Antibody Fv design against a MoaD/ThiS family protein

The target is a MoaD/ThiS family protein from Actinomycetota.
Target sequence: MAAQMKTGEGLVRVEFFGPFREFGHRVDLTVPSEVSFEELVSLLEERVGPGFADRAARRNTTFILDSRIVPPQALGEVRVCPGDRAAFALLVGGG
Starting design, VH and VL, each chain numbered sequentially from its first residue: VH: QVQLVQSGGGLVKPGGSLRLSCAASGFTFKFYIMSWIRQAPGKGLEWVSDISGTRGTAEYADFVKGRLTISRDNVKNSMYLHMNSLRVEDTAVYYCARVRGTFDVWGQGTLVTVSA VL: EIVMTQSPGTLSLSPGETATLSCRASQMVNTYYLAWYQQRRGQAPRLLIYGASSRFTDTPDRFRGSGSGTDFILTISRLEPEDFAVYYCQYDSDTTVTFGQGTKLEIK

Predicted structure:
């Protein structure tokens, strides 16, 4: 086992789909023990460039955390932890 | 607590100008699209405009035709509606709202009356 | 340019009854973008239902949204006096927002 050098830190893999592909396919972010959705977006914008936060705020944005869609109204309760997998995509149509 | 407090408004003659203000608190303002929605007396809700969080990219309803301009100041946590060349049919209560998928937080409304 | 048409325009009922409010889109819409708002007399609108069927915070469970495609329904069971208000459906796309014209729920 490698020495534990960054207790509480870890990687979040964030994948980009649809219009989010302008920011790349994927990034691996080092995060503290946990971050809010807003902190995640801020870290992503710093990493992938300006315009990410505005795109993420659009009504047709879907945020996915550990394979579950997070409704926009629930984003304020989100905590993203080391080891999580997240994604940004265009909302898929249909009910 | 999340809150939107509106100011501005009043009585103006046709062709006149006003600036409406919407002050936000209790959330990280720059991360949210903000909107103006209006409601003429006795009528339904009508979307006016949106503005994106950090870049300030605006969208407008077709009826606006350059007469109303949305802006924001992320340092002051405030959004504005700059109203020019006002017409009698612009008479309405104007609401600001936060976009979180939908309009989940609304201001209290500001009355604009355009009358000769 | 999607038009949202609500029916009826006015619905007169008594407390305790069940109200059924209809919203029809002029073309198929993404259910996730469909919302319902309540506006009591003299007040700002408030969000009740998002994603066509999900209740917003503090929305009583007697409010139920349903539907997909072009046809959406708000059902209000066991009407309370405070439920007599105007209800708007709303569809938003990436660039534009459209409200229905409203249904006034009034006391019989």
């Amino acid at each position: 086992m490698a020495a534990q050098m960054k207790t509480g830190e870890g990687l979040v893999r964030v994948e980009f789909f649809g219009p989010f592909r302008e920011f790349g396919h994927r990034v691996d972010l080092t995060v503290p023990s946990e971050v809010s959705f807003e902190e995640l977006v801020s870290l992503l914008e710093e990493r992938v460039g300006p315009g990410f936060a505005d795109r993420a705020a659009r009504r047709n944005t879907t945020f996915i955390l550990d394979s579950r869609i997070v409704p926009p109204q629930a984003l304020g309760e989100v905590r993203v932890c080391p080891g999580d997998r997240a994604a940004f995509a265009l909302l898929v149509g249909g009910g | 607590q999340v809150q939107l407090v509106q100011s501005g408004g009043g009585l103006v003659k046709p062709g006149g100008s006003l600036r409406l203000s919407c002050a936000a608190s209790g959330f990280t303002f720059k991360f949210y699209i903000m909107s103006w929605i209006r409601q003429a007396p006795g009528k339904g809700l009508e979307w006016v405009s949106d503005i994106s969080g950090t870049r300030g990219t605006a969208e407008y309803a077709d009826f606006v035709k350059g007469r109303l301009t949305i802006s924001r100041d992320n340092v002051k946590n405030s959004m504005y509606l700059h109203m020019n060349s006002l017409r009698v049919e612009d008479t309405a209560v104007y609401y600001c709202a936060r976009v979180r998928g939908t309009f989940d937080v609304w201001g209290q409304g500001t009355l604009v009356t355009v009358s000769a | 340019e999607i038009v949202m048409t609500q029916s009826p325009g006015t619905l007169s009922l008594s407390p305790g009854e069940t109200a059924t409010l209809s919203c029809r889109a002029s073309q198929m819409v993404n259910t996730y973008y469909l919302a319902w708002y309540q506006q009591r007399r003299g007040q700002a609108p408030r969000l009740l239902i998002y994603g066509a069927s999900s209740r917003f915070t503090d929305t009583p469970d007697r409010f139920r949204g349903s539907g997909s495609g072009t046809d959406f329904i708000l059902t209000i069971s066991r009407l309370e006096p405070e439920d007599f208000a105007v209800y708007y459906c709303q569809y938003d796309s990436d660039t534009t927002v459209t409200f229905g014209q409203g249904t006034k729920l009034e006391i019989k």
Every structure and every effect on binding described here is computed, not measured in an experiment.

1. Q: Were the binder to carry VH Arg100Gln, how would it fare against the target relative to the starting design, the best design so far?
A: It is predicted to fare worse, so the starting design stays in place. Position 100 is in CDR-H3. The edit trades a long, positively charged side chain for a shorter, neutral polar one. Neither version has a reliably modelled interface, so no contacts are available to explain the drop.

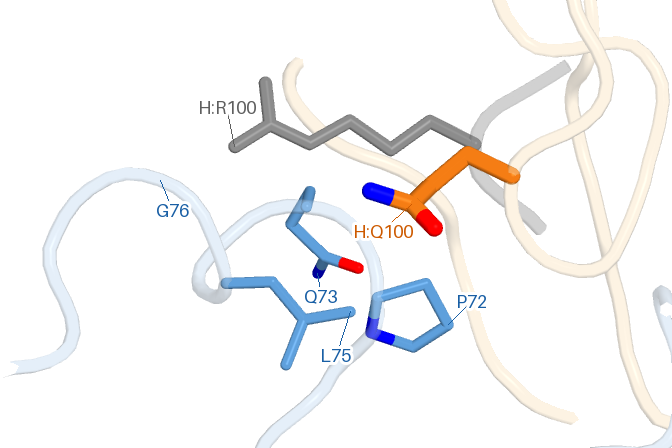
VH Arg100Gln, with target residues Pro72, Gln73, Leu75 and Gly76; the old side chain is gray, the new one orange and the target's residues blue. Dashes in these pictures mark polar contacts in a single prediction; the text goes by what most predictions agree on, which may be fewer bonds.

2. Q: Would the VH Arg100His/VL Asp92Tyr/VL Asp94Tyr variant bind the target better or worse than the best design so far?
A: Worse, by prediction, and it is set aside. The edits put a smaller ring at VH 100 and replace two acidic CDR-L3 side chains with large aromatic ones. Again the model settles on no dependable interface before or after, so the contacts are silent, and the three edits cannot be told apart.

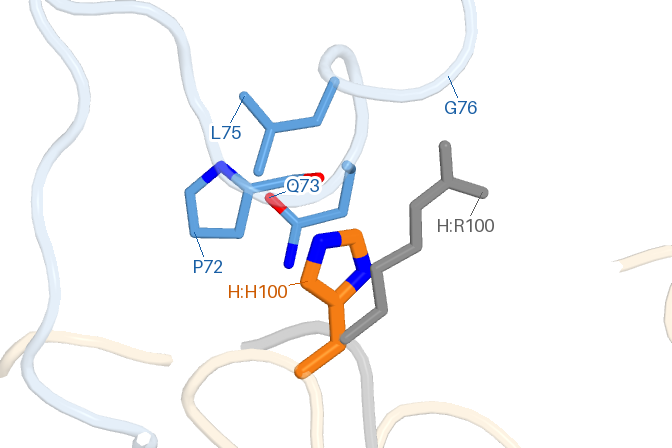
VH Arg100His, one edit of this variant, with target residues Pro72, Gln73, Leu75 and Gly76.

3. Q: Estimate whether VH Arg100Phe improves, impairs or maintains binding.
A: It is expected to impair binding, and the starting design remains the reference. This edit swaps the charge at CDR-H3 position 100 for a flat, greasy ring. With no trustworthy placement for either version, the reason stays open.

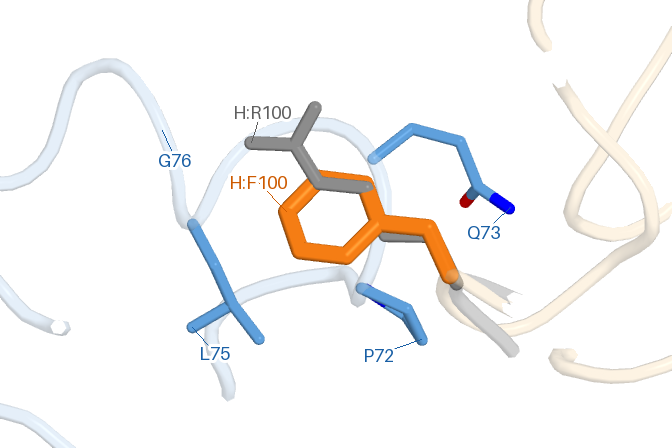
VH Arg100Phe, with target residues Pro72, Gln73, Leu75 and Gly76.

4. Q: Does VH Thr102Asn strengthen how the binder holds onto the target?
A: Yes, by a large margin in the prediction, and the edit is carried forward. Position 102 is also in CDR-H3. Where the threonine had no dependable contact, the new asparagine is modelled with a hydrogen bond to the target's Gln73. Asparagine's amide probably suits this polar partner, and as the only edit it earns the credit. Why the gain is so large is less clear, since the starting interface cannot be inspected.

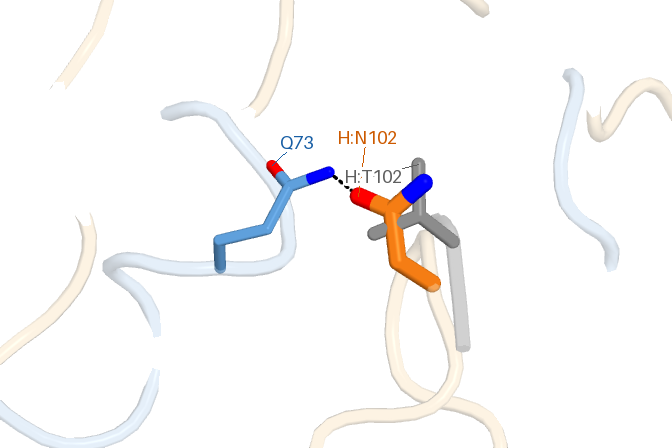
VH Thr102Asn, with target residue Gln73.

5. Q: Were the binder to carry VL Tyr32Phe/VL Ser93Asp/VL Asp94Pro, how would it fare against the target relative to the best design so far?
A: Far worse, according to the prediction, so the Asn102 design stands. In CDR-L1, Phe32 keeps Tyr32's place against the target's Leu91 and adds Pro72. In CDR-L3, residue 93 only grazes Arg59 either way. Asp94, however, had a salt bridge with the target's Arg58 and a hydrogen bond to the backbone of Arg59; Pro94 merely rests on Asn60. VL Tyr33 also loses its contact with Arg59. Losing an acid beside basic residues is a likely part of the cost, though the edits came together.

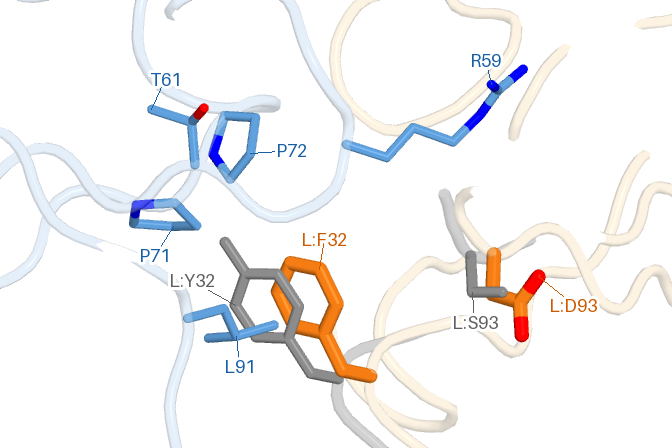
VL Tyr32Phe and VL Ser93Asp, with target residues Arg59, Thr61, Pro71, Pro72 and Leu91.

6. Q: Would the VH Phe31Ile variant bind the target better or worse than the best design so far?
A: Better, by prediction, and Ile31 is carried forward. This CDR-H1 residue lies against a helical part of the target. Phe31 touched Glu38, Val41, Ser42 and Ala53; Ile31 keeps all but Ser42. Elsewhere VH Thr28 now meets Glu38, VH Ser52 meets Asp54 and VH Arg100 meets Leu75. A smaller greasy side chain may let these neighbors approach more closely.

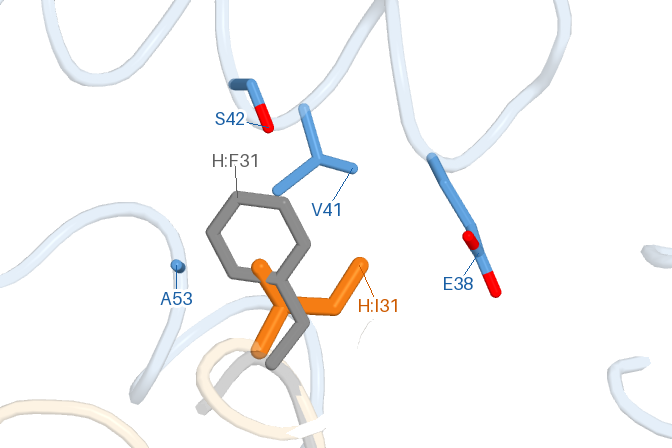
VH Phe31Ile, with target residues Glu38, Val41, Ser42 and Ala53.

7. Q: Estimate whether VH Ile31Asp improves, impairs or maintains binding.
A: It is predicted to impair binding severely, so Ile31 stays. The isoleucine's contacts with the target's Glu38, Val41 and Ala53 have no reliable replacement in the model. An acidic side chain probably suits this spot badly, being close to another acid, Glu38, and to the nonpolar Val41 and Ala53.

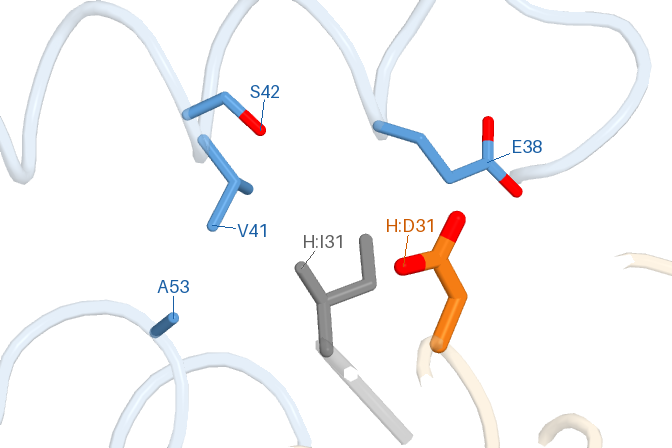
VH Ile31Asp, with target residues Glu38, Val41, Ser42 and Ala53.

8. Q: Does VH Arg100Lys strengthen how the binder holds onto the target?
A: No; binding is predicted to become much weaker, and Arg100 is kept. In the current model, Arg100 hydrogen-bonds to the backbone of the target's Pro72 and lies against Pro72 and Leu75. With lysine, no dependable interface remains. Both side chains are positively charged, so charge alone does not appear to be what makes arginine work here.

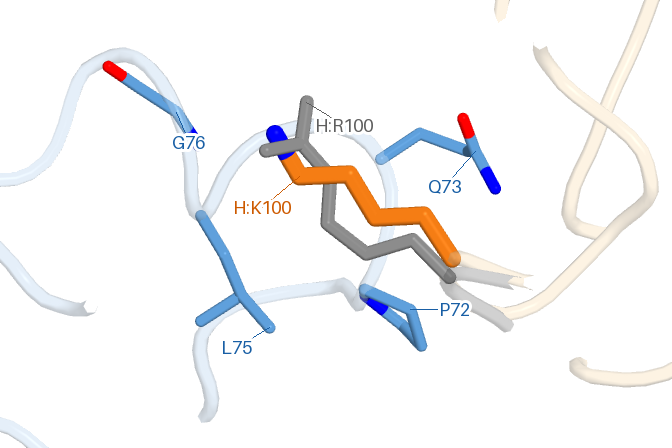
VH Arg100Lys, with target residues Pro72, Gln73, Leu75 and Gly76.

9. Q: Were the binder to carry VH Thr54Val, how would it fare against the target relative to the best design so far?
A: About equally well, by prediction, so the design is left unchanged. Position 54 is in CDR-H2, next to the target's Asp54. Threonine's side chain hydrogen-bonds to that aspartate; valine's only rests on it. The backbone hydrogen bond from binder residue 54 to Asp54 survives, which may be why the swap costs little, even though VH Ser52 loses its packing there.

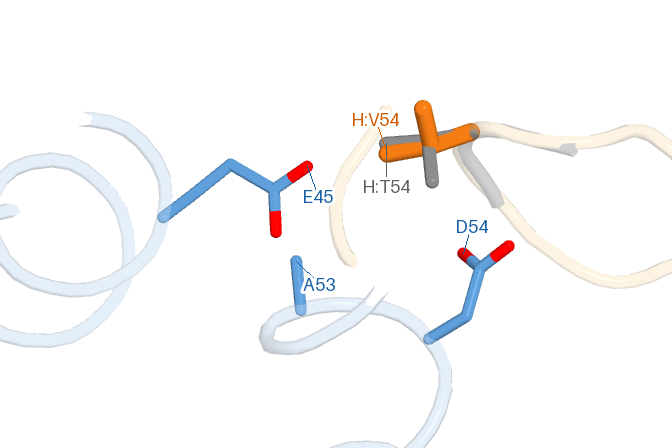
VH Thr54Val, with target residues Glu45, Ala53 and Asp54.

10. Q: Would the VH Ser52Arg variant bind the target better or worse than the best design so far?
A: Far worse, by prediction, and Ser52 is retained. This CDR-H2 serine makes a hydrogen bond to the target's Asp54 and sits snugly against it. The arginine variant has no reliable interface. Opposite charges should attract, so the likelier problem is size: a long side chain where a very small one fitted.

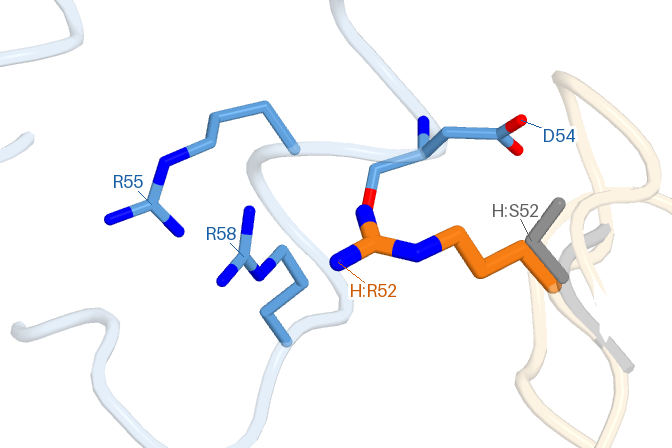
VH Ser52Arg, laid onto the earlier design's pose, with target residues Asp54, Arg55 and Arg58.

11. Q: Estimate whether VH Thr28Pro improves, impairs or maintains binding.
A: It is expected to impair binding strongly, so Thr28 remains. In CDR-H1, Thr28 holds the target's Glu38 with hydrogen bonds from both its backbone and its side chain. Pro28 still touches Glu38 but makes neither bond, probably because proline lacks the polar groups for them. VH Arg100 gains a salt bridge with Glu38 but gives up its hydrogen bond to the backbone of Pro72.

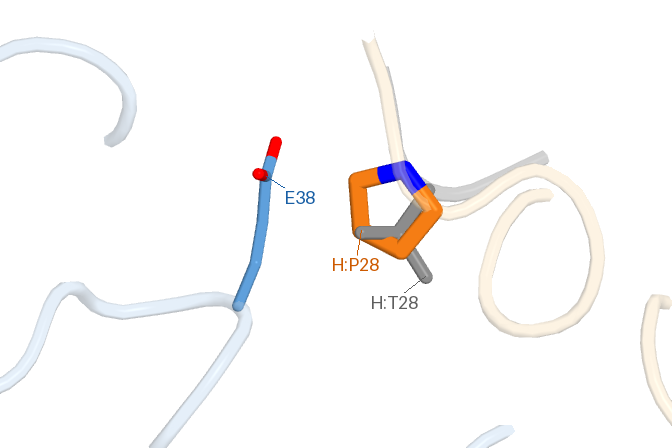
VH Thr28Pro, with target residue Glu38.

12. Q: Does VH Ser52Ile/VL Asn30Gly/VL Tyr32Ile strengthen how the binder holds onto the target?
A: No; the prediction is a much weaker hold, and none of the three is adopted. VH Ile52 still leans on the target's Asp54 but loses serine's hydrogen bond. In CDR-L1, Gly30 grazes only Gly94 and Gly95, where Asn30 also reached Leu91 and Gly93, while Ile32 keeps the contact with Leu91. Hydrogen bonds from VH Gly53 to Asp54 and from VH Arg100 to Pro72 vanish as well, as does Ile31's contact with Ala53. Fewer polar links may explain the loss, but the share of each edit is unknown.

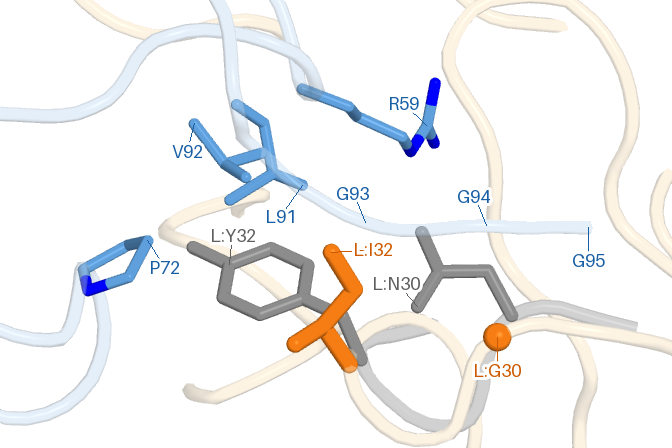
VL Tyr32Ile and VL Asn30Gly, with target residues Arg59, Pro72, Leu91, Val92, Gly93, Gly94 and Gly95.

13. Q: Were the binder to carry VH Arg100Gln/VL Thr57Arg/VL Val97Asn, how would it fare against the target relative to the best design so far?
A: Better, by prediction, and all three edits are carried forward. VH Gln100 gives up arginine's hydrogen bond and only brushes Pro72, Gln73, Leu75 and Gly76. In CDR-L2, Arg57 gains a light touch on the target's Glu77, an opposite charge; in CDR-L3, residue 97 grazes Arg59 as before. VL Asp94 now rests on Arg59 and hydrogen-bonds to the backbones of Arg59 and Asn60, although VH Ile33 loses Arg58. The firmer hold by Asp94 may account for the gain, but no single edit can claim it.

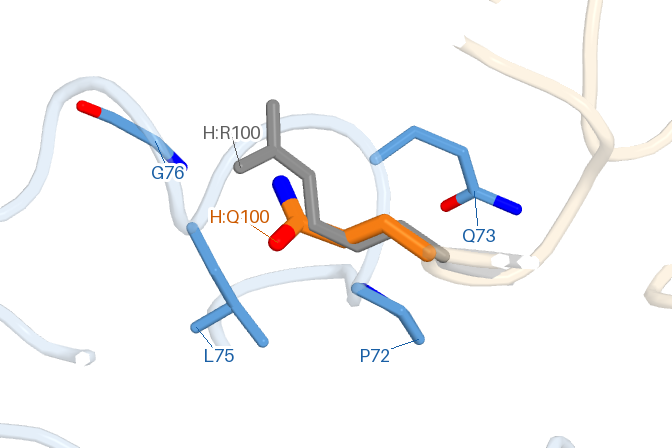
VH Arg100Gln, one edit of this variant, with target residues Pro72, Gln73, Leu75 and Gly76.

14. Q: Would the VH Thr28Arg/VH Val99Gly/VL Asn97Glu variant bind the target better or worse than the best design so far?
A: Far worse, by prediction, so the reference does not move. The changes remove Thr28, with its hydrogen bonds to the target's Glu38, and Val99, a CDR-H3 residue lying against Arg59. Asn97 had only a faint contact with Arg59. None of the new residues is placed with confidence, and the model cannot say which edit does the damage.

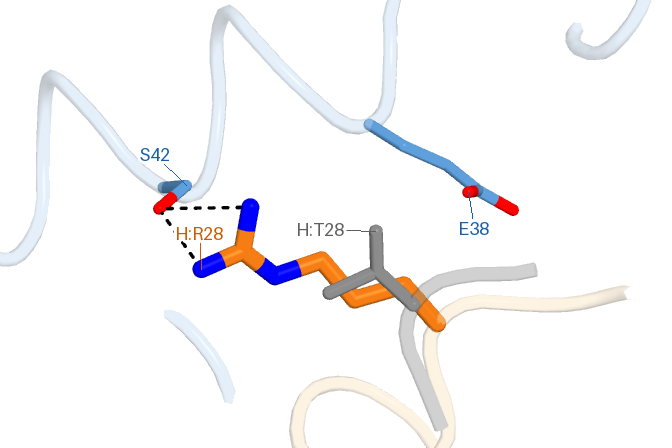
VH Thr28Arg, one edit of this variant, with target residues Glu38 and Ser42.

15. Q: Estimate whether VH Ser35Trp improves, impairs or maintains binding.
A: It is predicted to impair binding badly, and Ser35 is kept. This CDR-H1 serine hardly meets the target's Arg59, whereas Trp35 presses against it. Yet VH Asp50 loses its salt bridge with Arg59, and VL Asp94 loses its packing there and its hydrogen bond to the backbone of Asn60. VH Arg55 gains contact with Asp54. The bulky ring probably crowds out the acids that served Arg59 better.

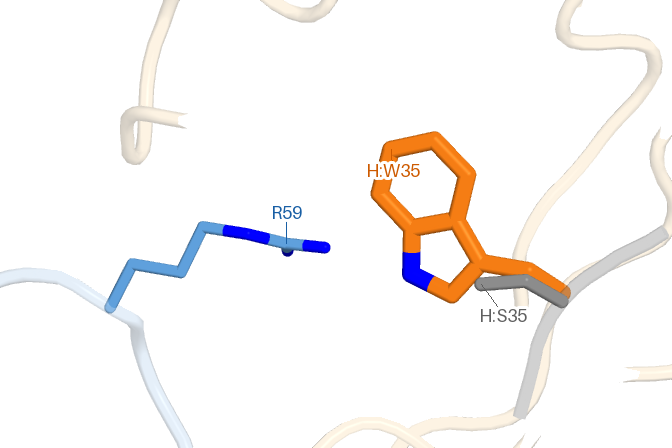
VH Ser35Trp, with target residue Arg59.

16. Q: Does VL Asp92Asn strengthen how the binder holds onto the target?
A: No; binding is predicted to stay roughly where it was, and Asp92 is retained. The CDR-L3 aspartate forms a salt bridge with the target's Arg59. Asparagine replaces it with a hydrogen bond and still lies against the same residue, while VH Gly101 adds a backbone hydrogen bond to Arg59. Similar size and retained polarity may explain the even result.

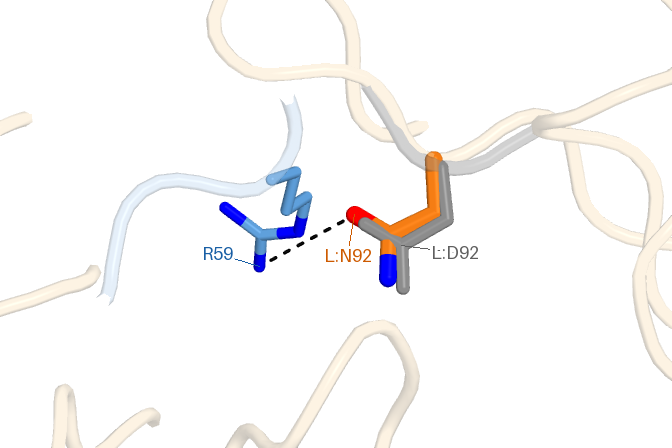
VL Asp92Asn, with target residue Arg59.

17. Q: Were the binder to carry VH Phe27Pro/VH Arg55Leu/VL Ser93Asp, how would it fare against the target relative to the best design so far?
A: Worse, by prediction, so none of these edits is kept. In CDR-H2, Arg55 hydrogen-bonds to the backbone of the target's Pro50; Leu55 instead rests on Gly51 and Asp54, with the backbone bond to Asp54 intact. In CDR-H1, Pro27 loses a slight touch on Glu38, and neighboring Thr28 loses both its hydrogen bonds there. VL residue 93 grazes Arg59 before and after. VH Thr54 gains a hydrogen bond to Glu45, which apparently does not make up for the lost polar contacts.

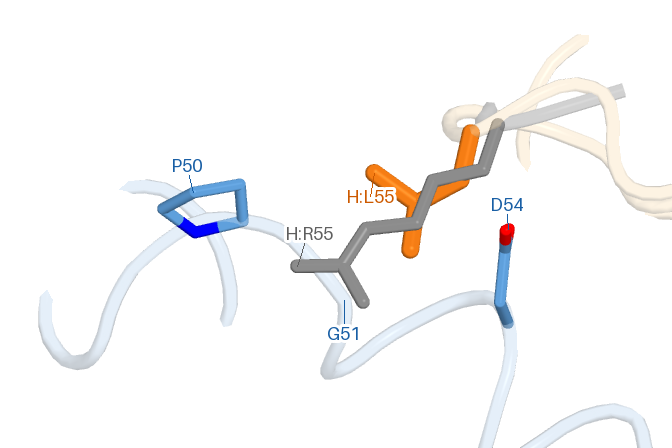
VH Arg55Leu, one edit of this variant, with target residues Pro50, Gly51 and Asp54.

18. Q: Would the VH Gln100Asn/VH Asn102Arg/VH Phe103Asp variant bind the target better or worse than the best design so far?
A: Far worse, by prediction, and it is not adopted. All three edits fall in CDR-H3. Asn102 was hydrogen-bonded to the target's Gln73 and resting on it, while Gln100 and Phe103 made only light contacts. No dependable interface is left. Losing Asn102 is a plausible cause, but the edits were never separated.

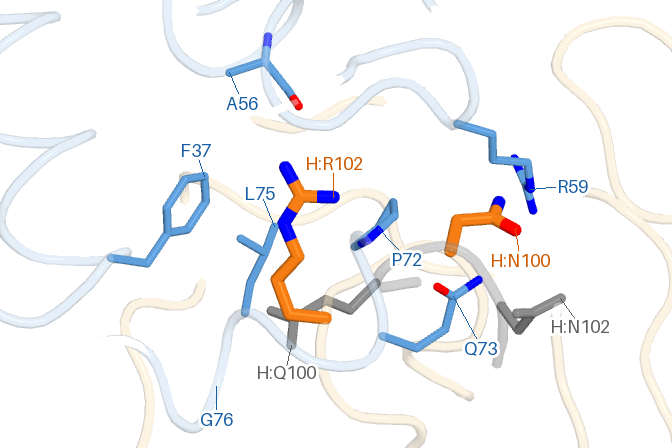
VH Asn102Arg and VH Gln100Asn, laid onto the earlier design's pose, with target residues Phe37, Ala56, Arg59, Pro72, Gln73, Leu75 and Gly76.

The best design overall carries VH Phe31Ile, Arg100Gln and Thr102Asn with VL Thr57Arg and Val97Asn, and is predicted to bind far better than the starting design.
Final design, VH and VL: VH: QVQLVQSGGGLVKPGGSLRLSCAASGFTFKIYIMSWIRQAPGKGLEWVSDISGTRGTAEYADFVKGRLTISRDNVKNSMYLHMNSLRVEDTAVYYCARVQGNFDVWGQGTLVTVSA VL: EIVMTQSPGTLSLSPGETATLSCRASQMVNTYYLAWYQQRRGQAPRLLIYGASSRFRDTPDRFRGSGSGTDFILTISRLEPEDFAVYYCQYDSDTTNTFGQGTKLEIK

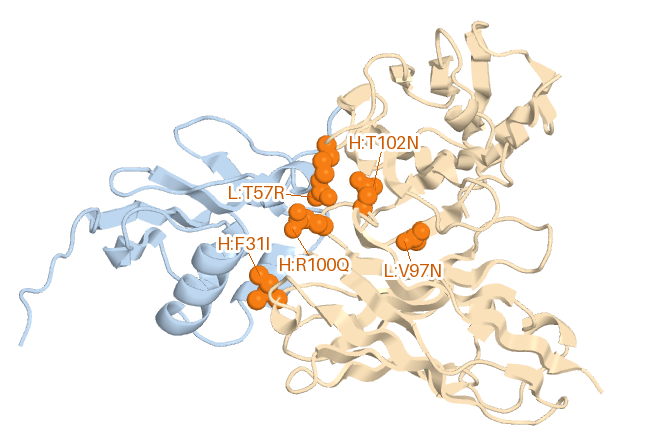
The whole final complex, with the target pale blue, the binder pale orange and the side chains that differ from the start shown as orange spheres.

Q: What does this target want from a binder?
A: The predictions favor a compact, nonpolar side chain at VH 31, against the target's Val41 and Ala53: isoleucine does better than phenylalanine, and aspartate does badly. They favor threonine at VH 28 for Glu38, and small serine at VH 52 for Asp54, with arginine there best avoided. VH 54 is tolerant, as threonine and valine come out level.

Around the target's Arg59, acidic side chains at VH 50, VL 92 and VL 94 look useful, though asparagine serves equally well at VL 92, and the loss of Asp94 was tested only alongside other edits. VH 35 should stay small, since tryptophan disturbs this cluster. At VH 102, asparagine is the clearest gain, matched to Gln73.

VH 100 depends on its surroundings: glutamine looks poor in the starting design yet belongs to the best one, where it arrived with two VL edits, while lysine is disfavored in the one setting tried. Arg55 in VH also seems worth keeping, but its replacement was never tested alone.